# Designing a minibinder for a RimJ/RimL family N-acetyltransferase

The target is a RimJ/RimL family protein N-acetyltransferase from Acidobacteriaceae.

Target sequence: MRAPIETDRLLLRPLTSADEPALAAILGDAETMLWYPHPLTRDEVGEWIERQLGRYENGSGLLGLVEKRTGELIGDCGAVWQDVEGVAELEIGYHVKRQLWNRGFATEAAKATIDDAFRRIGAGTVISMIRPGNGASRRVAEKNGLTLDRVVFWHDYQHCVYRLSKKRNEDE

Starting binder sequence: MSEEDRELLAFLVELFEQDVEAFIAYIEEHLSPRIFFLYDEAMVILEARYGASEDFKDKLGKLAEANLPGAGGSSDLIDFFRRR

Structure prediction before any mutation:
């Protein structure tokens, strides 16, 4: 089972099927999902969770974001391997409940996920792939030290590829 | 891309160049996958033209603050939709 990650305000823990209703309220929201072909149905959220469960055995996958103050699931965040122009890249991705945007939750979750990827997975480099118009997500990447590497056309959409490499000789 | 899409794209680029607040208002009034697709294409053009400039970075900051939809991101959802 994948170990949880704890931050000041968040617990990042493995998703379970019990999270389906809360995650469906997030990923089924039409406004949240305008960057995607359509909002997820309840069944599709179940499939999305199963996809992540399959990844946890290998130490990757998107974790559930639980706000410690309320105990509520407010999104997801994690590191997943993607094939980008023939190269395997470790992507940091996240979603946060629309009502909680602009409170630093995505930045906090992504920072912890990046630190975990460098330490536990042993990655030398991480990326985020962000739609060019998604200024909020681009800002999250920038706040975490990622810089724009290039723009790629990937799976029918333009993506800004933001990148951060682990510092050499840096003690934890 | 249709002629109408090319005209709308040119409009979006020009609007951003002239007045980023008006651009934001336009996007907020026209929330649709079509507009978001063209919005991405506009940003690619604008990044290529102005990406090094402080003015463009300031405008990106305003977009980030505008509370526009999709304050999250994961290409894994894009991959999930494609593989279905």
């Amino acid at each position: 089972m994948r170990a949880p990650i704890e931050t000041d305000r968040l617990l990042l823990r493995p998703l379970t099927s019990a999270d389906e209703p809360a995650l469906a309220a997030i990923l089924g929201d039409a406004e949240t999902m305008l960057w995607y072909p359509h909002p997820l149905t309840r069944d599709e959220v179940g499939e999305w969770i199963e996809r992540q469960l399959g990844r946890y055995e290998n130490g990757s996958g998107l974790l559930g974001l639980v706000e410690k103050r309320t105990g509520e699931l407010i999104g997801d965040c994690g590191a997943v391997w993607q094939d980008v122009e023939g190269v395997a890249e470790l992507e940091i991705g996240y979603h946060v409940k629309r009502q909680l945007w602009n409170r630093g939750f995505a930045t906090e979750a992504a920072k912890a996920t990046i630190d975990d990827a460098f330490r536990r997975i042993g990655a030398g480099t991480v990326i985020s792939m962000i739609r060019p118009g998604n200024g909020a997500s681009r800002r999250v990447a920038e706040k975490n030290g990622l810089t724009l590497d290039r723009v790629v056309f990937w799976h029918d959409y333009q993506h800004c590829v933001y990148r951060l490499s682990k510092k050499r000789n840096e003690d934890e | 891309m249709s002629e109408e899409d090319r005209e709308l794209l040119a409009f979006l680029v020009e609007l951003f160049e002239q007045d980023v607040e008006a651009f934001i208002a336009y996007i907020e009034e026209h929330l649709s996958p079509r507009i978001f697709f063209l919005y991405d294409e506009a940003m690619v053009i604008l990044e290529a033209r102005y990406g090094a400039s402080e003015d463009f970075k300031d405008k990106l900051g305003k977009l980030a603050e505008a509370n526009l939809p999709g304050a999250g991101g994961s290409s894994d959802l894009i991959d999930f939709f494609r593989r279905r």

All structures and binding effects described here are computed predictions, not experimental observations.

## 1. Lysine in place of Asp76

Q: Is predicted binding gained or reduced with lysine in place of the binder's Asp76?

A: Greatly reduced. Asp76, in the binder's last helix, forms salt bridges with the target's Arg51 and Arg55, hydrogen-bonds to Gln52 and rests against Trp48. With lysine, the binder cannot be placed reliably on the target. A positive charge facing those arginines probably turns attraction into repulsion. The starting design is kept.

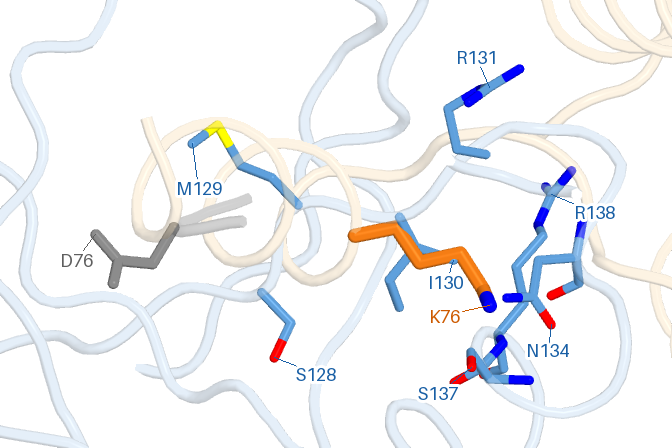
Lysine in place of Asp76, overlaid on the earlier pose near the target's Met129, Arg131, Asn134 and Arg138, with the old side chain gray, the new one orange and target residues blue. These views use one predicted model apiece and draw its polar contacts as dashes; the discussion ignores those that don't recur across predictions.

## 2. Glutamate in place of Phe80

Q: What would you expect glutamate in place of the binder's Phe80 to do to the strength of binding, if anything?

A: Probably weaken it. Phe80, also in the last helix, lies against the target's Leu40, Glu44, Glu47, Trp48 and Arg51. Glutamate gains a salt bridge to Arg51, but loses Leu40 and Glu44 and brings negative charge close to the target's Glu47. The salt bridge apparently cannot replace the ring's broad coverage, and Phe80 stays.

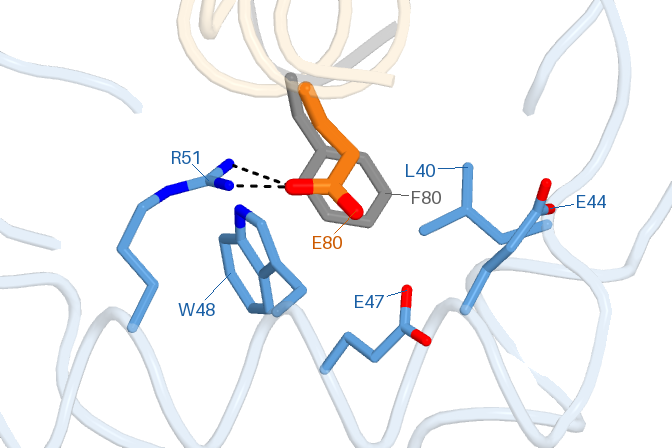
Glutamate in place of Phe80, with the target's Leu40, Glu44, Glu47, Trp48 and Arg51.

## 3. Lysine in place of Phe36

Q: How does lysine in place of the binder's Phe36 alter the modelled interaction with the target?

A: The interaction is diminished. From the third helix, Phe36 touches Leu34 and Trp35 in a target loop. Lysine still touches Leu34 and hydrogen-bonds to its backbone, but loses Trp35. This greasy patch probably suits a nonpolar partner better than a charged one, and the substitution is dropped.

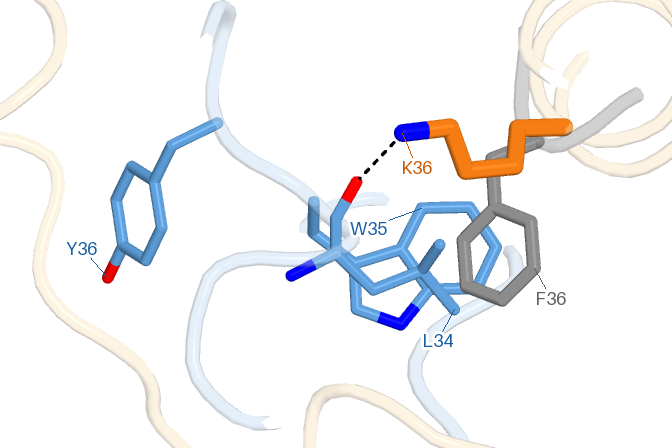
Lysine in place of Phe36, with the target's Leu34, Trp35 and Tyr36.

## 4. Threonine in place of Asp40

Q: Compared with the best design so far, does threonine in place of the binder's Asp40 improve predicted binding?

A: No, it declines sharply. Asp40, in the third helix, sits against the target's Arg131 and Pro132, forming a salt bridge with the arginine and a hydrogen bond to the backbone of Gly133. The threonine design yields no dependable bound arrangement. Threonine can hydrogen-bond but has no charge, which suggests that the carboxylate matters. Asp40 is retained.

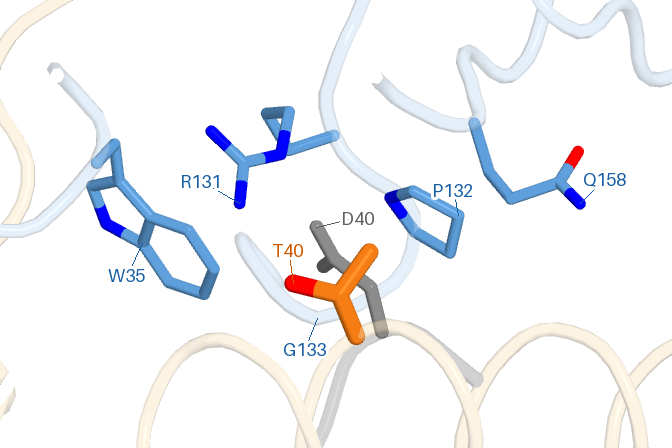
Threonine in place of Asp40, overlaid on the earlier pose with the target's Arg131, Pro132 and Gly133.

## 5. Arginine in place of Leu60

Q: Is computed binding gained or reduced with arginine in place of the binder's Leu60?

A: Gained. Leu60, in the fourth helix, leans on the target's Arg138. Arginine keeps that contact and reaches the target's Glu142 to form a salt bridge, which seems to outweigh the like charge of Arg138 nearby. The binder's Ala64 also gains contact with the target's Gly135, while its Met43 loses Gly133. This becomes the best design so far, and Arg60 is carried forward.

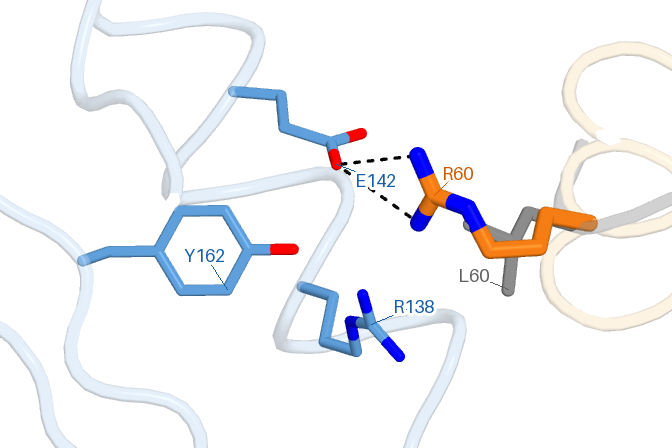
Arginine in place of Leu60, with the target's Arg138, Glu142 and Tyr162.

## 6. Aspartate in place of Glu41

Q: What effect on binding strength would you expect from aspartate in place of the binder's Glu41?

A: Probably almost none. Glu41, in the third helix, only grazes the target's Gln158, whereas the shorter aspartate hydrogen-bonds to it. Elsewhere, the binder's Arg60 and Ala64 lose their packing against the target's Arg138 and Gly135, and its Arg82 loses a hydrogen bond to His155. Gain and losses may cancel. Glu41 stays.

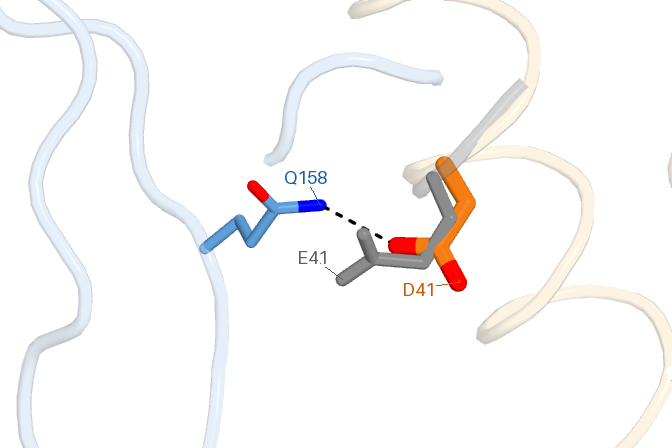
Aspartate in place of Glu41, with the target's Gln158.

## 7. Proline in place of Glu47

Q: How does proline in place of the binder's Glu47 change the predicted interaction?

A: The interaction is severely diminished. This third-helix glutamate forms a salt bridge with the target's Arg138 and touches Leu148. Proline makes no lasting contact, and the binder's Arg60 and Ala64 slip off the target's Arg138 and Gly135. Proline both removes the charge and tends to disrupt helices, so either effect could be responsible. It is not adopted.

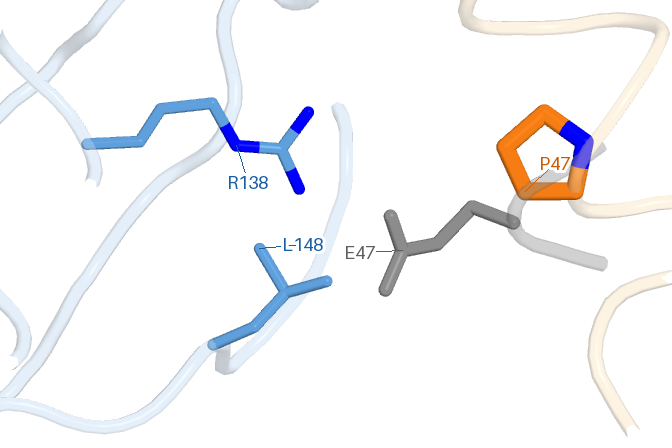
Proline in place of Glu47, with the target's Arg138 and Leu148.

## 8. Histidine in place of Ala64

Q: Against the best design so far, is modelled binding improved by histidine in place of the binder's Ala64?

A: No, it declines. Ala64, in the fourth helix, nestles against the target's Gly135 and Arg139. Histidine keeps Arg139 and adds a hydrogen bond to it through the binder's backbone, but loses Gly135. The binder's Arg60 also loses its contact with Arg138 and its salt bridge to Glu142. The larger ring may push the helices apart, and Ala64 remains.

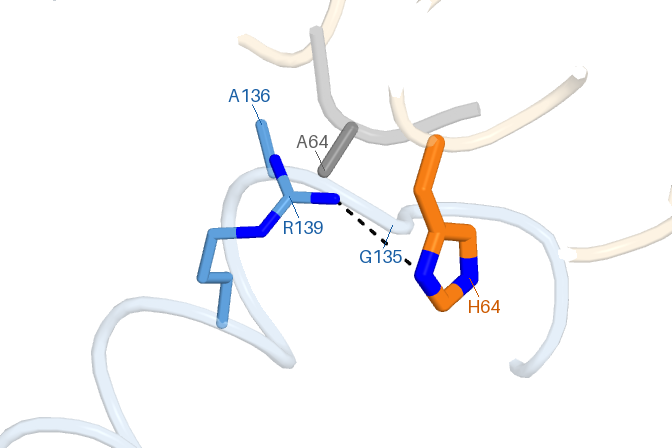
Histidine in place of Ala64, with the target's Gly135, Ala136 and Arg139.

## 9. Histidine in place of Phe80

Q: Is predicted binding gained or reduced with histidine in place of the binder's Phe80?

A: Reduced. Histidine still lies against the target's Glu47, Trp48 and Arg51, and it hydrogen-bonds to Arg51 and the backbone of Glu44. However, it no longer reaches the target's Leu40. Glutamate lost that contact too, so a large nonpolar ring appears to be worth more here than added polar bonds. Phe80 is kept.

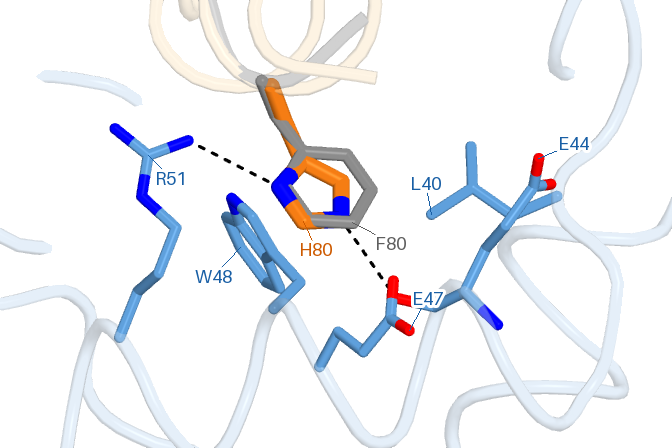
Histidine in place of Phe80, with the target's Leu40, Glu44, Glu47, Trp48 and Arg51.

## 10. Leucine in place of Tyr39

Q: What would you expect leucine in place of the binder's Tyr39 to do to binding strength?

A: Probably strengthen it. Tyr39, in the third helix, contacts the target's Trp35 and Gly133 and hydrogen-bonds to the glycine's backbone. Leucine touches the same residues without the hydrogen bond, so the contacts alone do not explain the gain. A compact side chain that favors helices may simply fit more easily. Leu39 joins Arg60 in the best design so far.

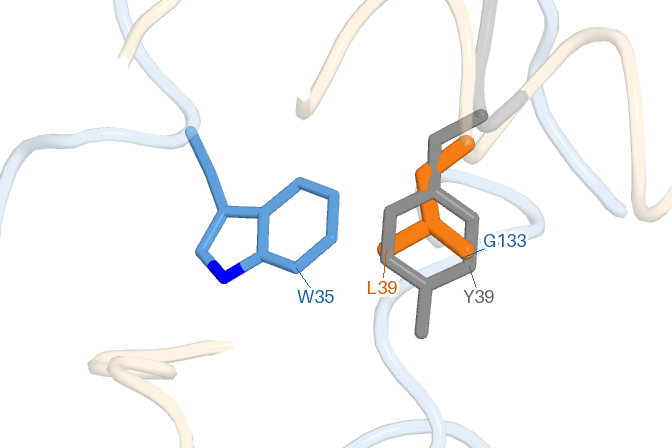
Leucine in place of Tyr39, with the target's Trp35 and Gly133.

## 11. Proline in place of Phe36

Q: How does proline in place of the binder's Phe36 affect the computed interaction?

A: The interaction is diminished. Proline still touches the target's Leu34 and Trp35, but the binder's Pro33 loses Leu34 and its Val44 loses Gln158. New hydrogen bonds from the binder's Glu41 and Ala71 to the target's Gln158 and Ser137 apparently do not compensate. Proline's constrained backbone may shift the third helix, and the substitution is set aside.

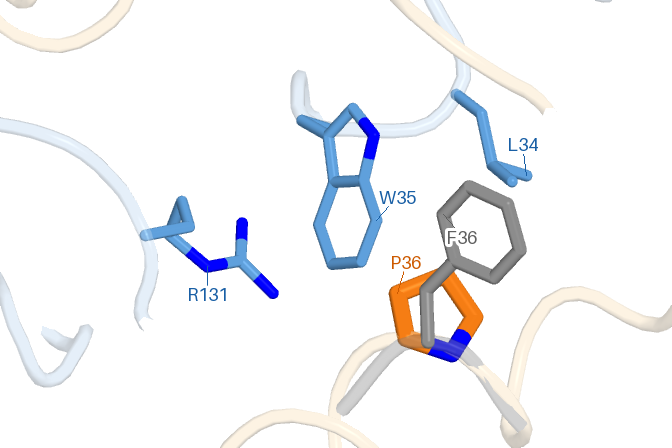
Proline in place of Phe36, with the target's Leu34, Trp35 and Arg131.

## 12. Valine in place of Ile78

Q: Compared with the best design so far, is predicted binding improved by valine in place of the binder's Ile78?

A: No, it is on a par. Ile78, in the last helix, sits among the rings of the target's Tyr36, Trp154, His155 and Tyr157. Valine is one carbon smaller yet touches the same residues, so either branched nonpolar side chain seems adequate. Ile78 stays.

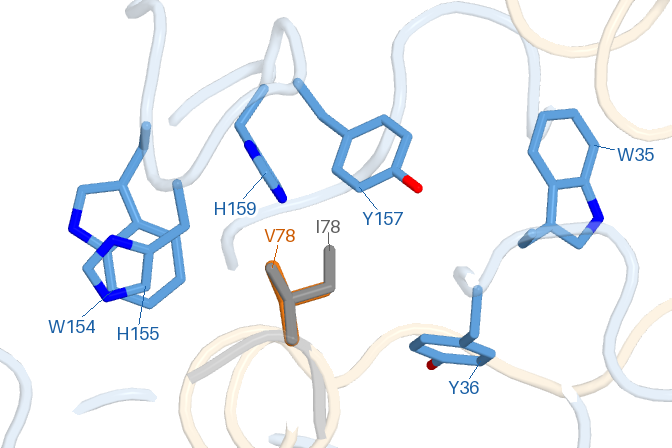
Valine in place of Ile78, with the target's Tyr36, Trp154, His155 and Tyr157.

## 13. Methionine in place of Asp40

Q: Is modelled binding gained or reduced with methionine in place of the binder's Asp40?

A: Strongly reduced. As with threonine, no trustworthy complex emerges. Methionine cannot reproduce aspartate's salt bridge to the target's Arg131 and is a poor hydrogen-bond partner for the Gly133 backbone. Since a small polar residue and a long nonpolar one both fare badly, the missing carboxylate is the likely common cause. Asp40 is retained.

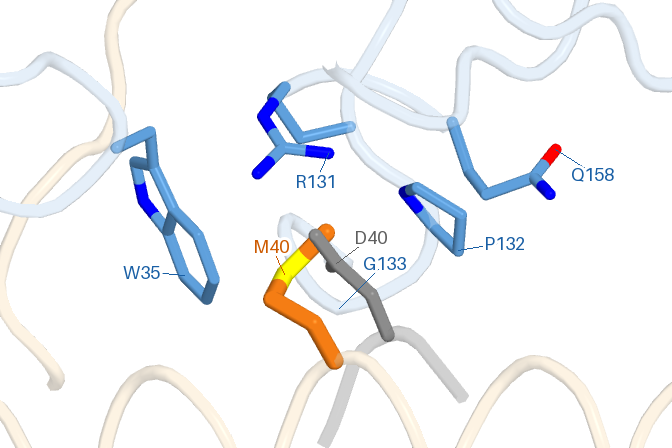
Methionine in place of Asp40, overlaid on the earlier pose with the target's Arg131, Pro132 and Gly133.

## 14. Leucine in place of Phe36

Q: What, if anything, would you expect leucine in place of the binder's Phe36 to do to binding?

A: Probably strengthen it. Leucine preserves contact with the target's Leu34 and Trp35, and the binder's Pro69 now settles against Trp35 while leaving the target's Glu31. Leucine lacks both lysine's charge and proline's backbone constraint, and being smaller than phenylalanine it may give Pro69 room. Leu36 is carried forward in the best design so far.

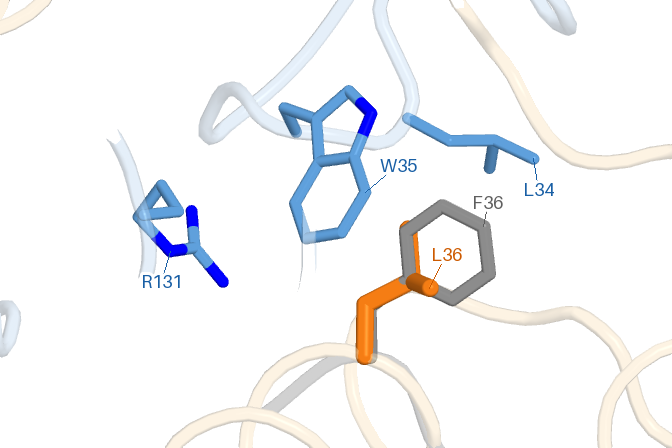
Leucine in place of Phe36, with the target's Leu34, Trp35 and Arg131.

## 15. Tyrosine in place of Glu65

Q: How does tyrosine in place of the binder's Glu65 alter the predicted interaction?

A: It leaves the interaction essentially unaltered. At this fourth-helix position, both side chains merely brush the target's Arg139, although the neighboring Ala64 loses contact with the target's Gly135. The position is probably too peripheral for its chemistry to matter much. Glu65 remains.

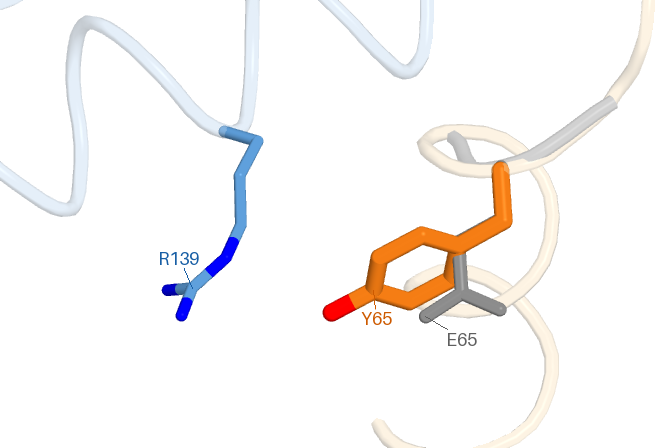
Tyrosine in place of Glu65, with the target's Arg139.

## 16. Lysine in place of Arg84

Q: Relative to the best design so far, does lysine in place of the binder's Arg84 improve computed binding?

A: No, it is about the same. Arg84, at the binder's C-terminus, rests against the target's Glu44 and forms salt bridges with it and the target's Glu47. Lysine does likewise, suggesting that either positive side chain serves. Arg84 is kept.

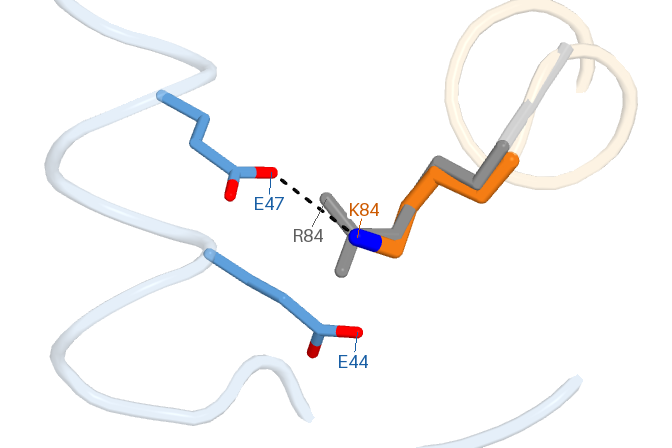
Lysine in place of Arg84, with the target's Glu44 and Glu47.

## The final design

The best design overall has leucine in place of Phe36, leucine in place of Tyr39 and arginine in place of Leu60. It is predicted to bind far better than the starting design, and its interface is modelled with confidence.

Final binder sequence: MSEEDRELLAFLVELFEQDVEAFIAYIEEHLSPRILFLLDEAMVILEARYGASEDFKDKRGKLAEANLPGAGGSSDLIDFFRRR

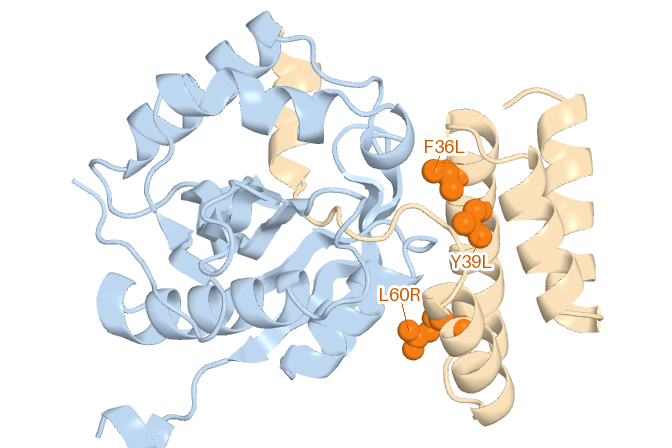
The whole final complex, with the target pale blue, the binder pale orange and the side chains that differ from the start shown as orange spheres.

## What this target wants from a binder

The predictions favor acidic binder residues facing the target's arginines: Asp40 at Arg131, Glu47 at Arg138, and Asp76 at Arg51 and Arg55. Every substitution tried at these positions brings a large predicted loss. Positive charge suits binder position 60, where arginine reaches the target's Glu142, and position 84, where arginine and lysine do about equally well.

Among the binder's nonpolar positions, the predictions favor leucine at 36 and 39, beside the target's Leu34, Trp35 and Gly133. They also favor a small residue at 64, isoleucine or valine at 78, and phenylalanine at 80. Binder positions 41 and 65 tolerate the substitutions tried. The binder's Pro69 to Ser75 stretch, Leu77, Asp79, Phe81 and Arg82 also contribute to the modelled interface, but their preferences are untested.

The predictions argue against removing or reversing the key acidic charges, placing proline in the third helix, adding bulk at 64, and trading nonpolar contact at 36 or 80 for a new polar bond.